# An antibody Fv against a cyanobacterial dehydratase

The target was a putative pterin-4-alpha-carbinolamine dehydratase from Cyanobacteriota. The site spanned a helix near the N-terminus, a short turn and the exposed face of neighbouring strands.

Target sequence: MSNSQTSNSQLSEAELKKALGELSGWSIEAGKLHRQYQFKSFVEAFGFMSSLALVAESMGHHPEWFNVYNRVTIDLTTHDAGGITAKDVELARKANQLAK

Starting Fv: VH: EVQLQQSGAELVKPGASVKLSCTASGFKFTLFNIHWVKQRPEQGLEWIGRILPLLDETRYDPKFQGKATITADTSSNSAYLQVSSLTSEDTAVYYCARATKALNSMDYWGQGTSVTVSS VL: DIQMTQTTSSLSASLGDRVTISCRASQDIMVDLNWYQQKPDGTVKLLIYYASRLQSGVPSRFSGSGSGTDYSLTISNLEQEDVATYFCQQFYSDPITFGGGTKLEIK

Numbering runs sequentially along each chain, without an antibody scheme. Every structure and outcome here was computed, and none was measured.

Initially, heavy Lys28 and Thr30 hydrogen-bonded to target Gln10 and Glu13, while heavy Leu31, Leu52, Leu54 and Leu55 covered target Ile28 and the helix. Light Tyr50 rested on target Phe66, and light Asp32 formed a salt bridge with target Arg71. Each mutant was built on the best design so far, called the template.

## Mutant 1

Heavy Asn33 to His, heavy Glu57 to Gln and light Met30 to Phe were flagged for a predicted affinity loss. Heavy His33 gained a hydrogen bond to the backbone of target Ile28, but light Phe30 lacked the methionine's packing against target Val68 and Arg71. That trade may have been unfavourable.

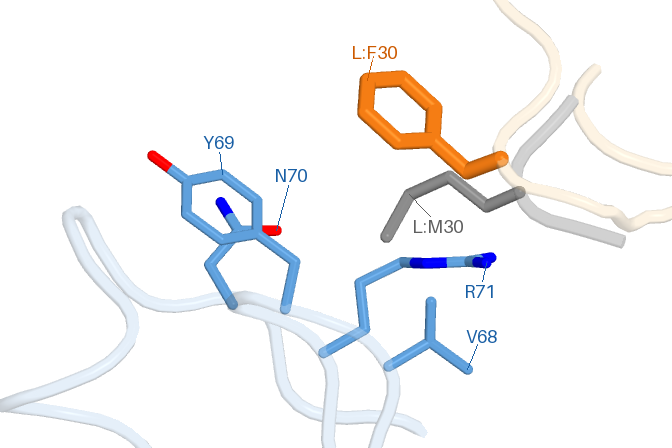
Light Met30 to Phe beside target Val68 and Arg71, with the old side chain gray, the new one orange and target residues blue. In every panel, a dashed line is a polar contact in that particular model; the discussion ignores those that don't recur across predictions.

## Mutant 2

Heavy Glu57 to Asp was neutral for predicted binding. The glutamate had only grazed target Ser27, so shortening it out of reach apparently cost little. The template stayed.

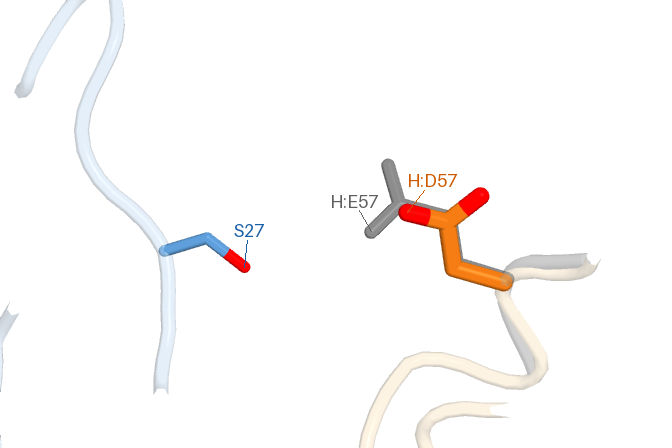
Heavy Glu57 to Asp near target Ser27.

## Mutant 3

With heavy Thr30 to Asn, Leu31 to Ile and Leu55 to Phe, the Fv was predicted to bind far worse than the template. No reliable complex emerged. The original residues had engaged target Glu13, Ile28 and Leu20, respectively, so reshaping them together may have spoiled the fit around the helix.

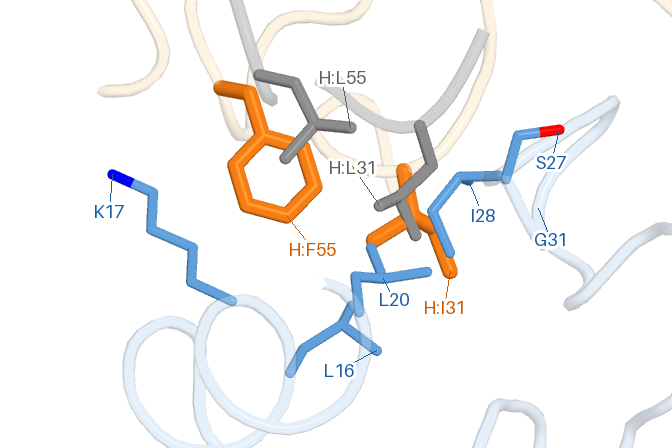
Heavy Leu31 to Ile and Leu55 to Phe, with target Leu16, Leu20 and Ile28.

## Mutant 4

Heavy Leu52 to Phe, heavy Ala99 to Leu and light Met30 to Phe gave a firmer predicted hold and became the template. Heavy Phe52 still packed on target Ile28, heavy Leu99 brushed target Glu29, and light Phe30 lay against target Arg71 without the earlier backbone hydrogen bond.

Nearby, heavy Leu31 took over target Leu16 from heavy Leu54, heavy Leu55 moved from target Leu20 to Lys17, and heavy Lys101 met target Glu29. The gain may have come from this resettling, and no single substitution could be credited.

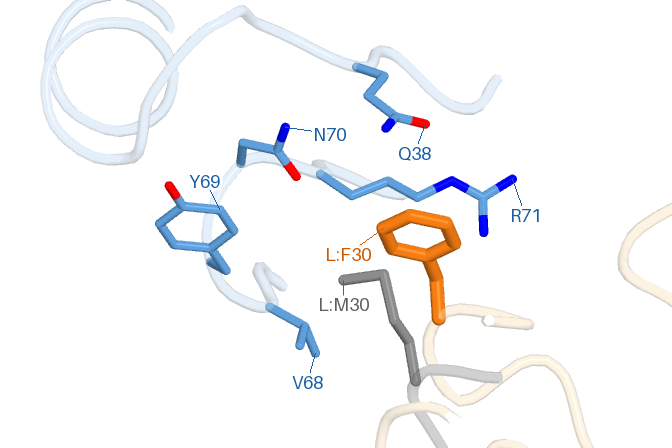
Light Met30 to Phe beside target Val68 and Arg71.

## Mutant 5

Heavy Leu55 to Tyr, light Tyr50 to His and light Arg53 to Val greatly diminished predicted binding, leaving the docking uncertain. Heavy Leu55 had lain against target Lys17, and both light residues against target Phe66. Smaller side chains may have left that ring poorly covered.

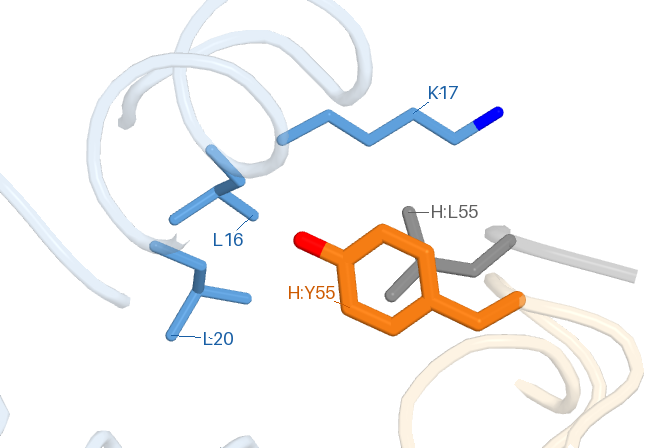
Heavy Leu55 to Tyr, with target Leu16, Lys17 and Leu20.

## Mutant 6

For heavy Leu103 to Pro, light Arg53 to Leu and light Asp94 to Glu, the computed verdict was impaired binding. Heavy Leu103 had packed on target Glu64, Trp65 and Phe66 and made backbone hydrogen bonds with target Lys32 and Asp75. Proline, which has no amide hydrogen, lost that packing and the Asp75 bond, a plausible cause. Light Leu53 also left target Phe66, while light residue 94 remained out of contact.

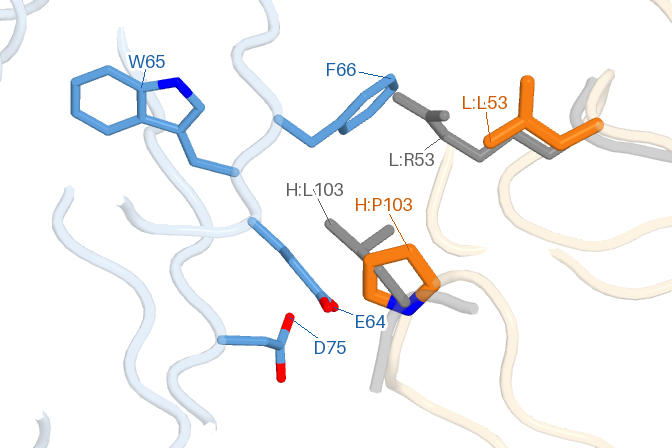
Heavy Leu103 to Pro and light Arg53 to Leu, with target Glu64, Trp65, Phe66 and Asp75.

## Mutant 7

Heavy Leu31 to Phe, Leu55 to Ile and Asn104 to Tyr were flagged for a large predicted affinity loss, with no dependable pose. Heavy Leu31 had nestled against target Leu16 and Ile28, and heavy Asn104 had skimmed target Lys32 and Glu64. Aromatic rings may have crowded either spot.

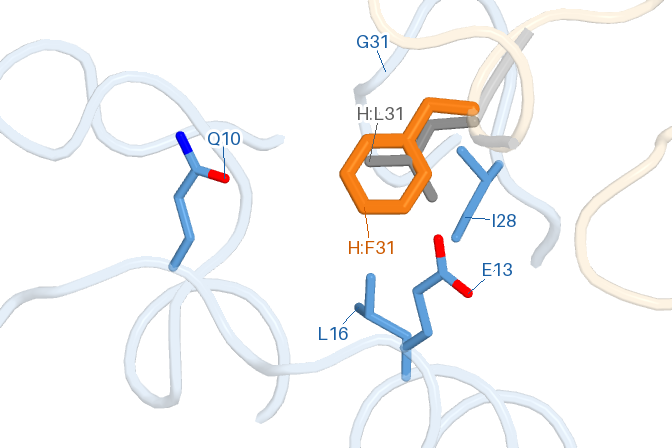
Heavy Leu31 to Phe, with target Leu16, Ile28 and Gly31.

## Mutant 8

Heavy Phe32 to Tyr, heavy Leu99 to Val and light Tyr92 to Phe were strongly detrimental to predicted binding. The complex could not be modelled convincingly. Heavy Phe32 had covered target Ala30 and Gly31, which offered an added hydroxyl no polar side chain, though the other substitutions could have contributed.

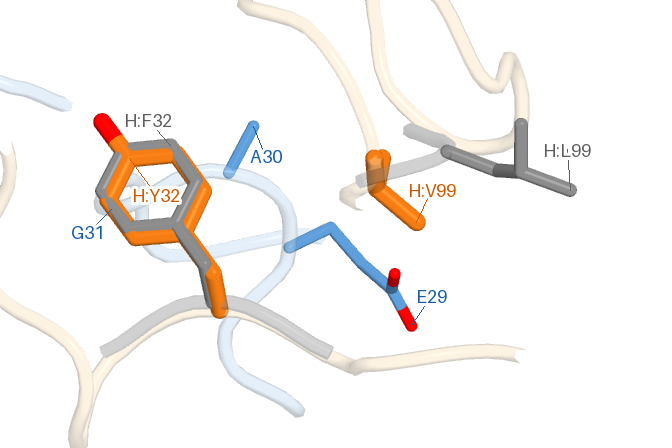
Heavy Phe32 to Tyr and Leu99 to Val, with target Glu29, Ala30 and Gly31.

## Mutant 9

With heavy Phe32 to Tyr, Thr100 to Tyr and Lys101 to Leu, predicted binding was far worse than the template's. Placement was again unreliable. These substitutions added bulk at the target's Glu29 to Gly31 turn and removed a positive charge beside its glutamate, and either could have hurt.

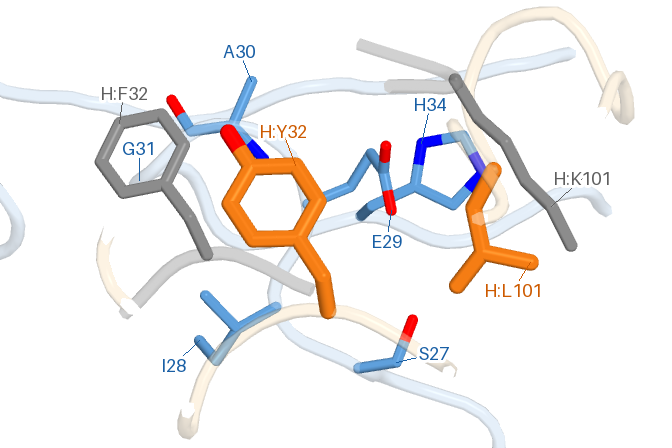
Heavy Lys101 to Leu and Phe32 to Tyr, with target Glu29, Ala30 and Gly31.

## Mutant 10

Heavy Leu31 to Met, light Val31 to Phe and light Tyr92 to Asp left the predicted hold much looser. Locally, things looked reasonable: heavy Met31 kept the leucine's contacts, light Phe31 packed on target Val68, and light Asp92 formed a salt bridge with target Arg71. However, heavy Lys101 and Ala102 came off target Glu29, and heavy Leu103 lost its backbone bond to target Lys32. Loosening CDR-H3 probably outweighed the new contacts.

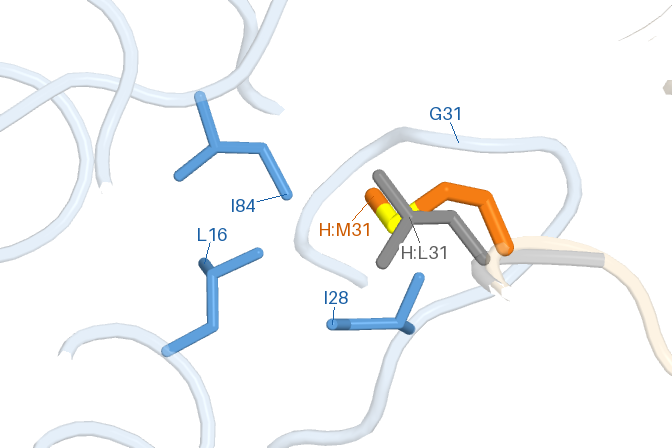
Heavy Leu31 to Met, with target Leu16, Ile28 and Gly31.

## Mutant 11

Heavy Leu54 to Tyr, heavy Ser105 to Gly and light Phe30 to Tyr sharply reduced predicted binding and yielded no trustworthy pose. Heavy Leu54 had fitted against target Glu13 and Lys17, where tyrosine may have been too large. Glycine could also have made CDR-H3 more flexible.

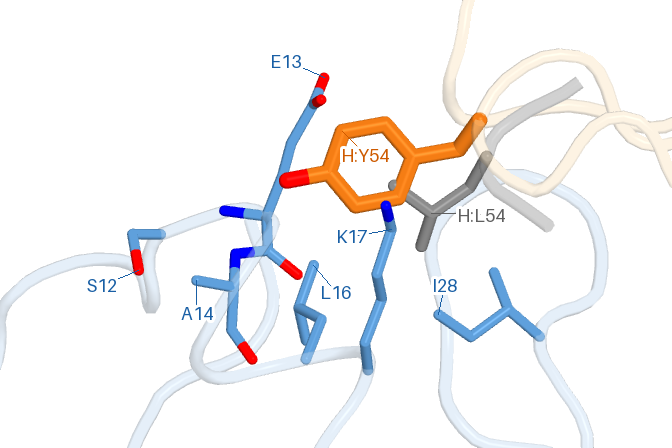
Heavy Leu54 to Tyr, laid onto the earlier design's pose, with target Glu13, Leu16 and Lys17.

## Mutant 12

For heavy Lys101 to Arg, heavy Ser105 to Ala and light Arg53 to Phe, the prediction was severely impaired binding. Heavy Lys101 had packed on target Glu29, and light Arg53 on target Phe66. Keeping the charge at heavy 101 did not protect this combination, but without a credible pose the cause stayed unclear.

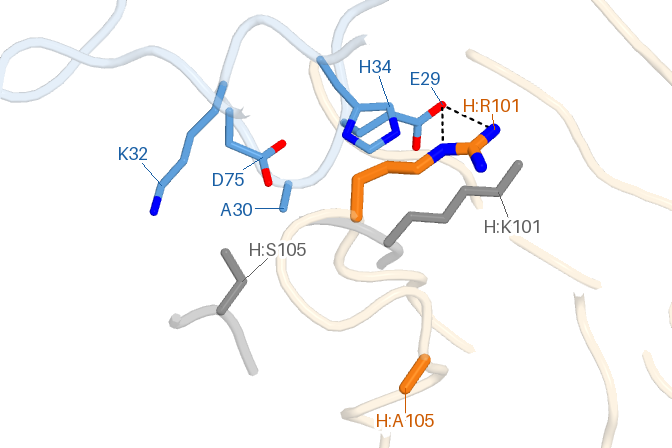
Heavy Lys101 to Arg and Ser105 to Ala, with target Glu29, Ala30 and Lys32.

## Mutant 13

Heavy Asn33 to His, heavy Met106 to Arg and light Arg53 to Leu were flagged for a predicted affinity gain and carried forward. Heavy His33 only grazed target Ile28 and Glu29, heavy Arg106 made no lasting contact, and light Leu53 kept the packing on target Phe66. Heavy Thr100 and Leu103 newly packed on target Ala30 and Asp75, respectively, suggesting a better-seated CDR-H3. The histidine and leucine had each appeared in a losing mutant, so context seemed to matter.

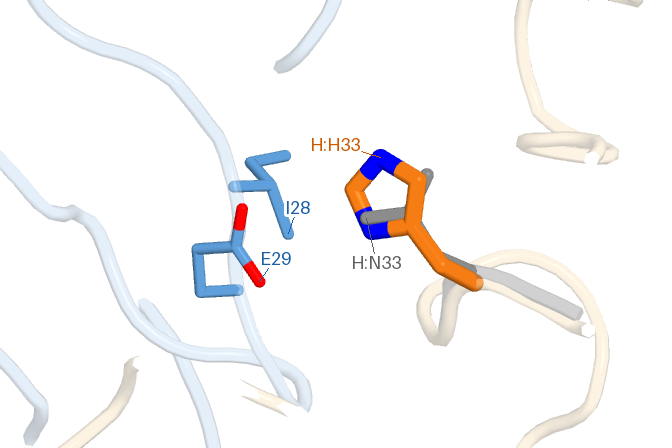
Heavy Asn33 to His beside target Ile28 and Glu29.

## Mutant 14

Light Ile96 to Trp was beneficial for predicted binding and joined the template. Neither residue touched the target steadily. Yet heavy Thr100 and Asn104 gained hydrogen bonds to target Glu29 and Glu64, respectively, and heavy Leu103 exchanged packing on target Glu64 for Thr73. This light position usually faces the heavy chain, so the indole may have braced CDR-H3 from behind.

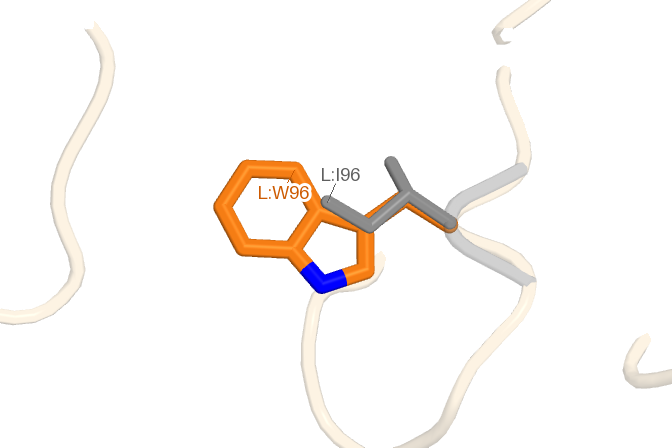
Light Ile96 to Trp, with no target residue close enough to draw.

## Mutant 15

With heavy Phe52 to Leu, heavy Asp107 to Glu and light Tyr92 to Phe, the Fv was predicted to bind about as well as the template, which was retained. Heavy Leu52 still packed on target Ile28, and light Phe92 on target Arg71. Heavy Leu31 lost its packing and heavy Asn104 its hydrogen bond, perhaps offset by heavy Leu54 reaching target Leu16 and heavy Ser105 bonding to target Lys32.

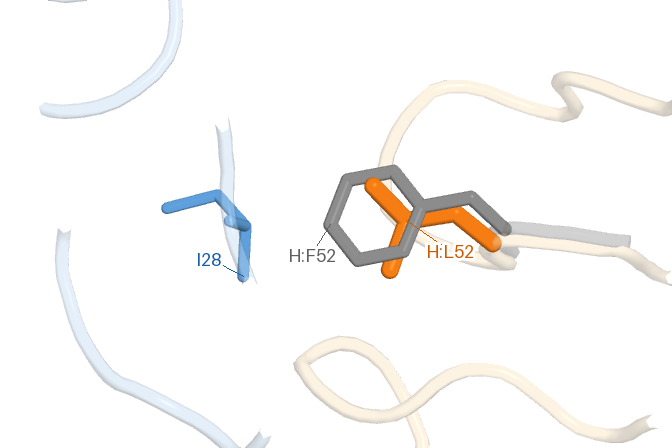
Heavy Phe52 to Leu beside target Ile28.

## Mutant 16

Light Phe30 to Gln left the predicted hold neither firmer nor looser, and was not kept. Glutamine preserved the packing on target Arg71 and added hydrogen bonding to it. Such bonds compete with water, which may explain why they brought no clear gain.

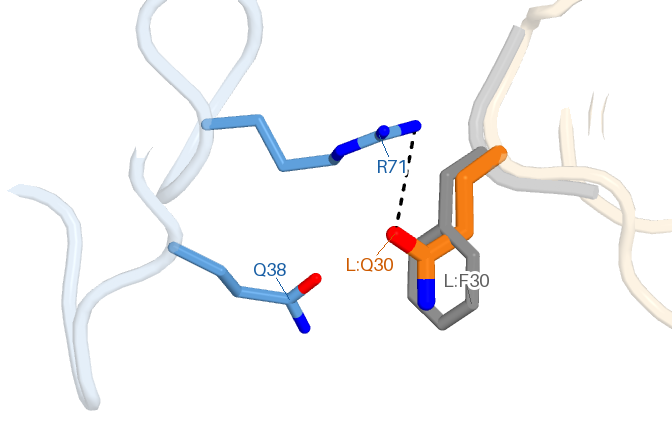
Light Phe30 to Gln, with target Gln38 and Arg71.

## Mutant 17

Heavy Leu103 to Tyr, light Val31 to Leu and light Tyr50 to Asn diminished predicted binding. Heavy Tyr103 retained only target Phe66, losing the backbone bonds and the packing on target Trp65, Thr73 and Asp75. Light Leu31 stayed on target Val68, but light Asn50 and Leu53 left target Phe66, and hydrogen bonds to target Gln36 and Glu64 disappeared. The tyrosine probably could not sit where leucine had.

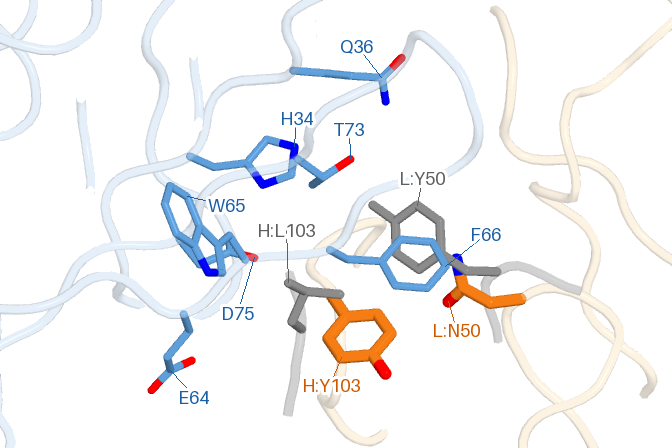
Heavy Leu103 to Tyr and light Tyr50 to Asn, with target Trp65, Phe66, Thr73 and Asp75.

## Mutant 18

For heavy Leu103 to Gly, light Tyr50 to Gln and light Tyr92 to Ile, the computed verdict was greatly impaired binding. Light Gln50 and Ile92 still packed on target Phe66 and Arg71, respectively, whereas heavy Gly103 merely grazed target Asp75. Losing the leucine's packing and backbone bonds was the likeliest explanation.

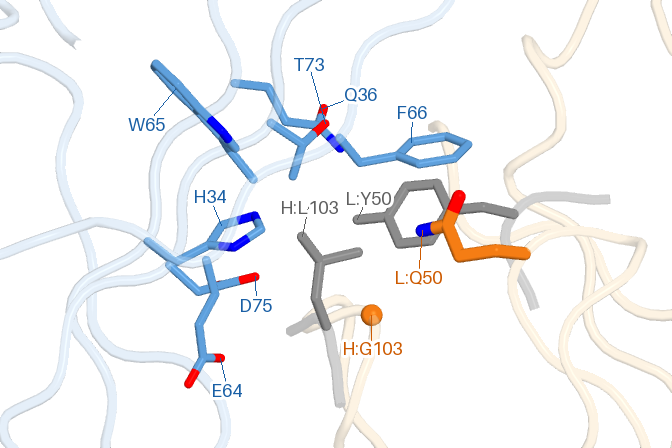
Heavy Leu103 to Gly and light Tyr50 to Gln, with target Trp65, Phe66, Thr73 and Asp75.

## What the target wanted

Mutant 14 was the best design, with a confidently modelled interface and far better predicted binding than the start. It carried heavy His33, Phe52, Leu99 and Arg106, and light Phe30, Leu53 and Trp96.

Final Fv: VH: EVQLQQSGAELVKPGASVKLSCTASGFKFTLFHIHWVKQRPEQGLEWIGRIFPLLDETRYDPKFQGKATITADTSSNSAYLQVSSLTSEDTAVYYCARLTKALNSRDYWGQGTSVTVSS VL: DIQMTQTTSSLSASLGDRVTISCRASQDIFVDLNWYQQKPDGTVKLLIYYASLLQSGVPSRFSGSGSGTDYSLTISNLEQEDVATYFCQQFYSDPWTFGGGTKLEIK

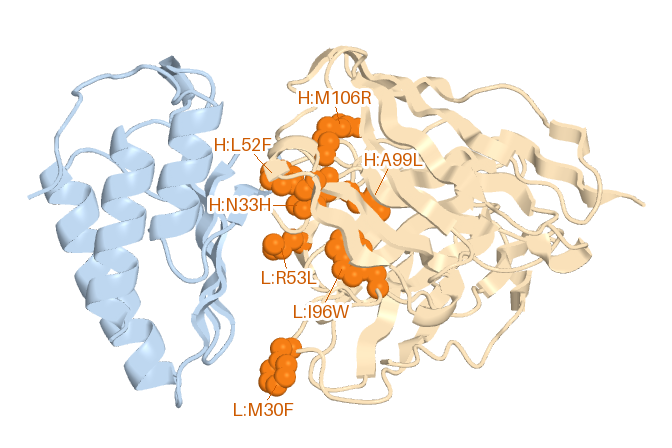
The final complex, with the target pale blue, the binder pale orange and side chains differing from the start as orange spheres.

The predictions favoured leucine at heavy 103, packed on the target's strands with its backbone bonded to target Lys32 and Asp75. Beside it, heavy Thr100, Lys101 and Asn104 supplied polar partners for target Glu29 and Glu64, apparently helped by the bulk of light Trp96. Around the target's helix and turn, they favoured leucines at heavy 31, 54 and 55 and phenylalanine at heavy 32. Target Phe66 was best served by light Tyr50 and Leu53, and target Arg71 by acidic light Asp32 with an aromatic light 92. Heavy 52 tolerated leucine or phenylalanine, and light 30 phenylalanine or glutamine.

The predictions argued against replacing heavy Leu103, adding bulk against the helix or turn, and gaining peripheral contacts at the expense of CDR-H3. These warnings came from combined substitutions, so blame at any one position remained an inference.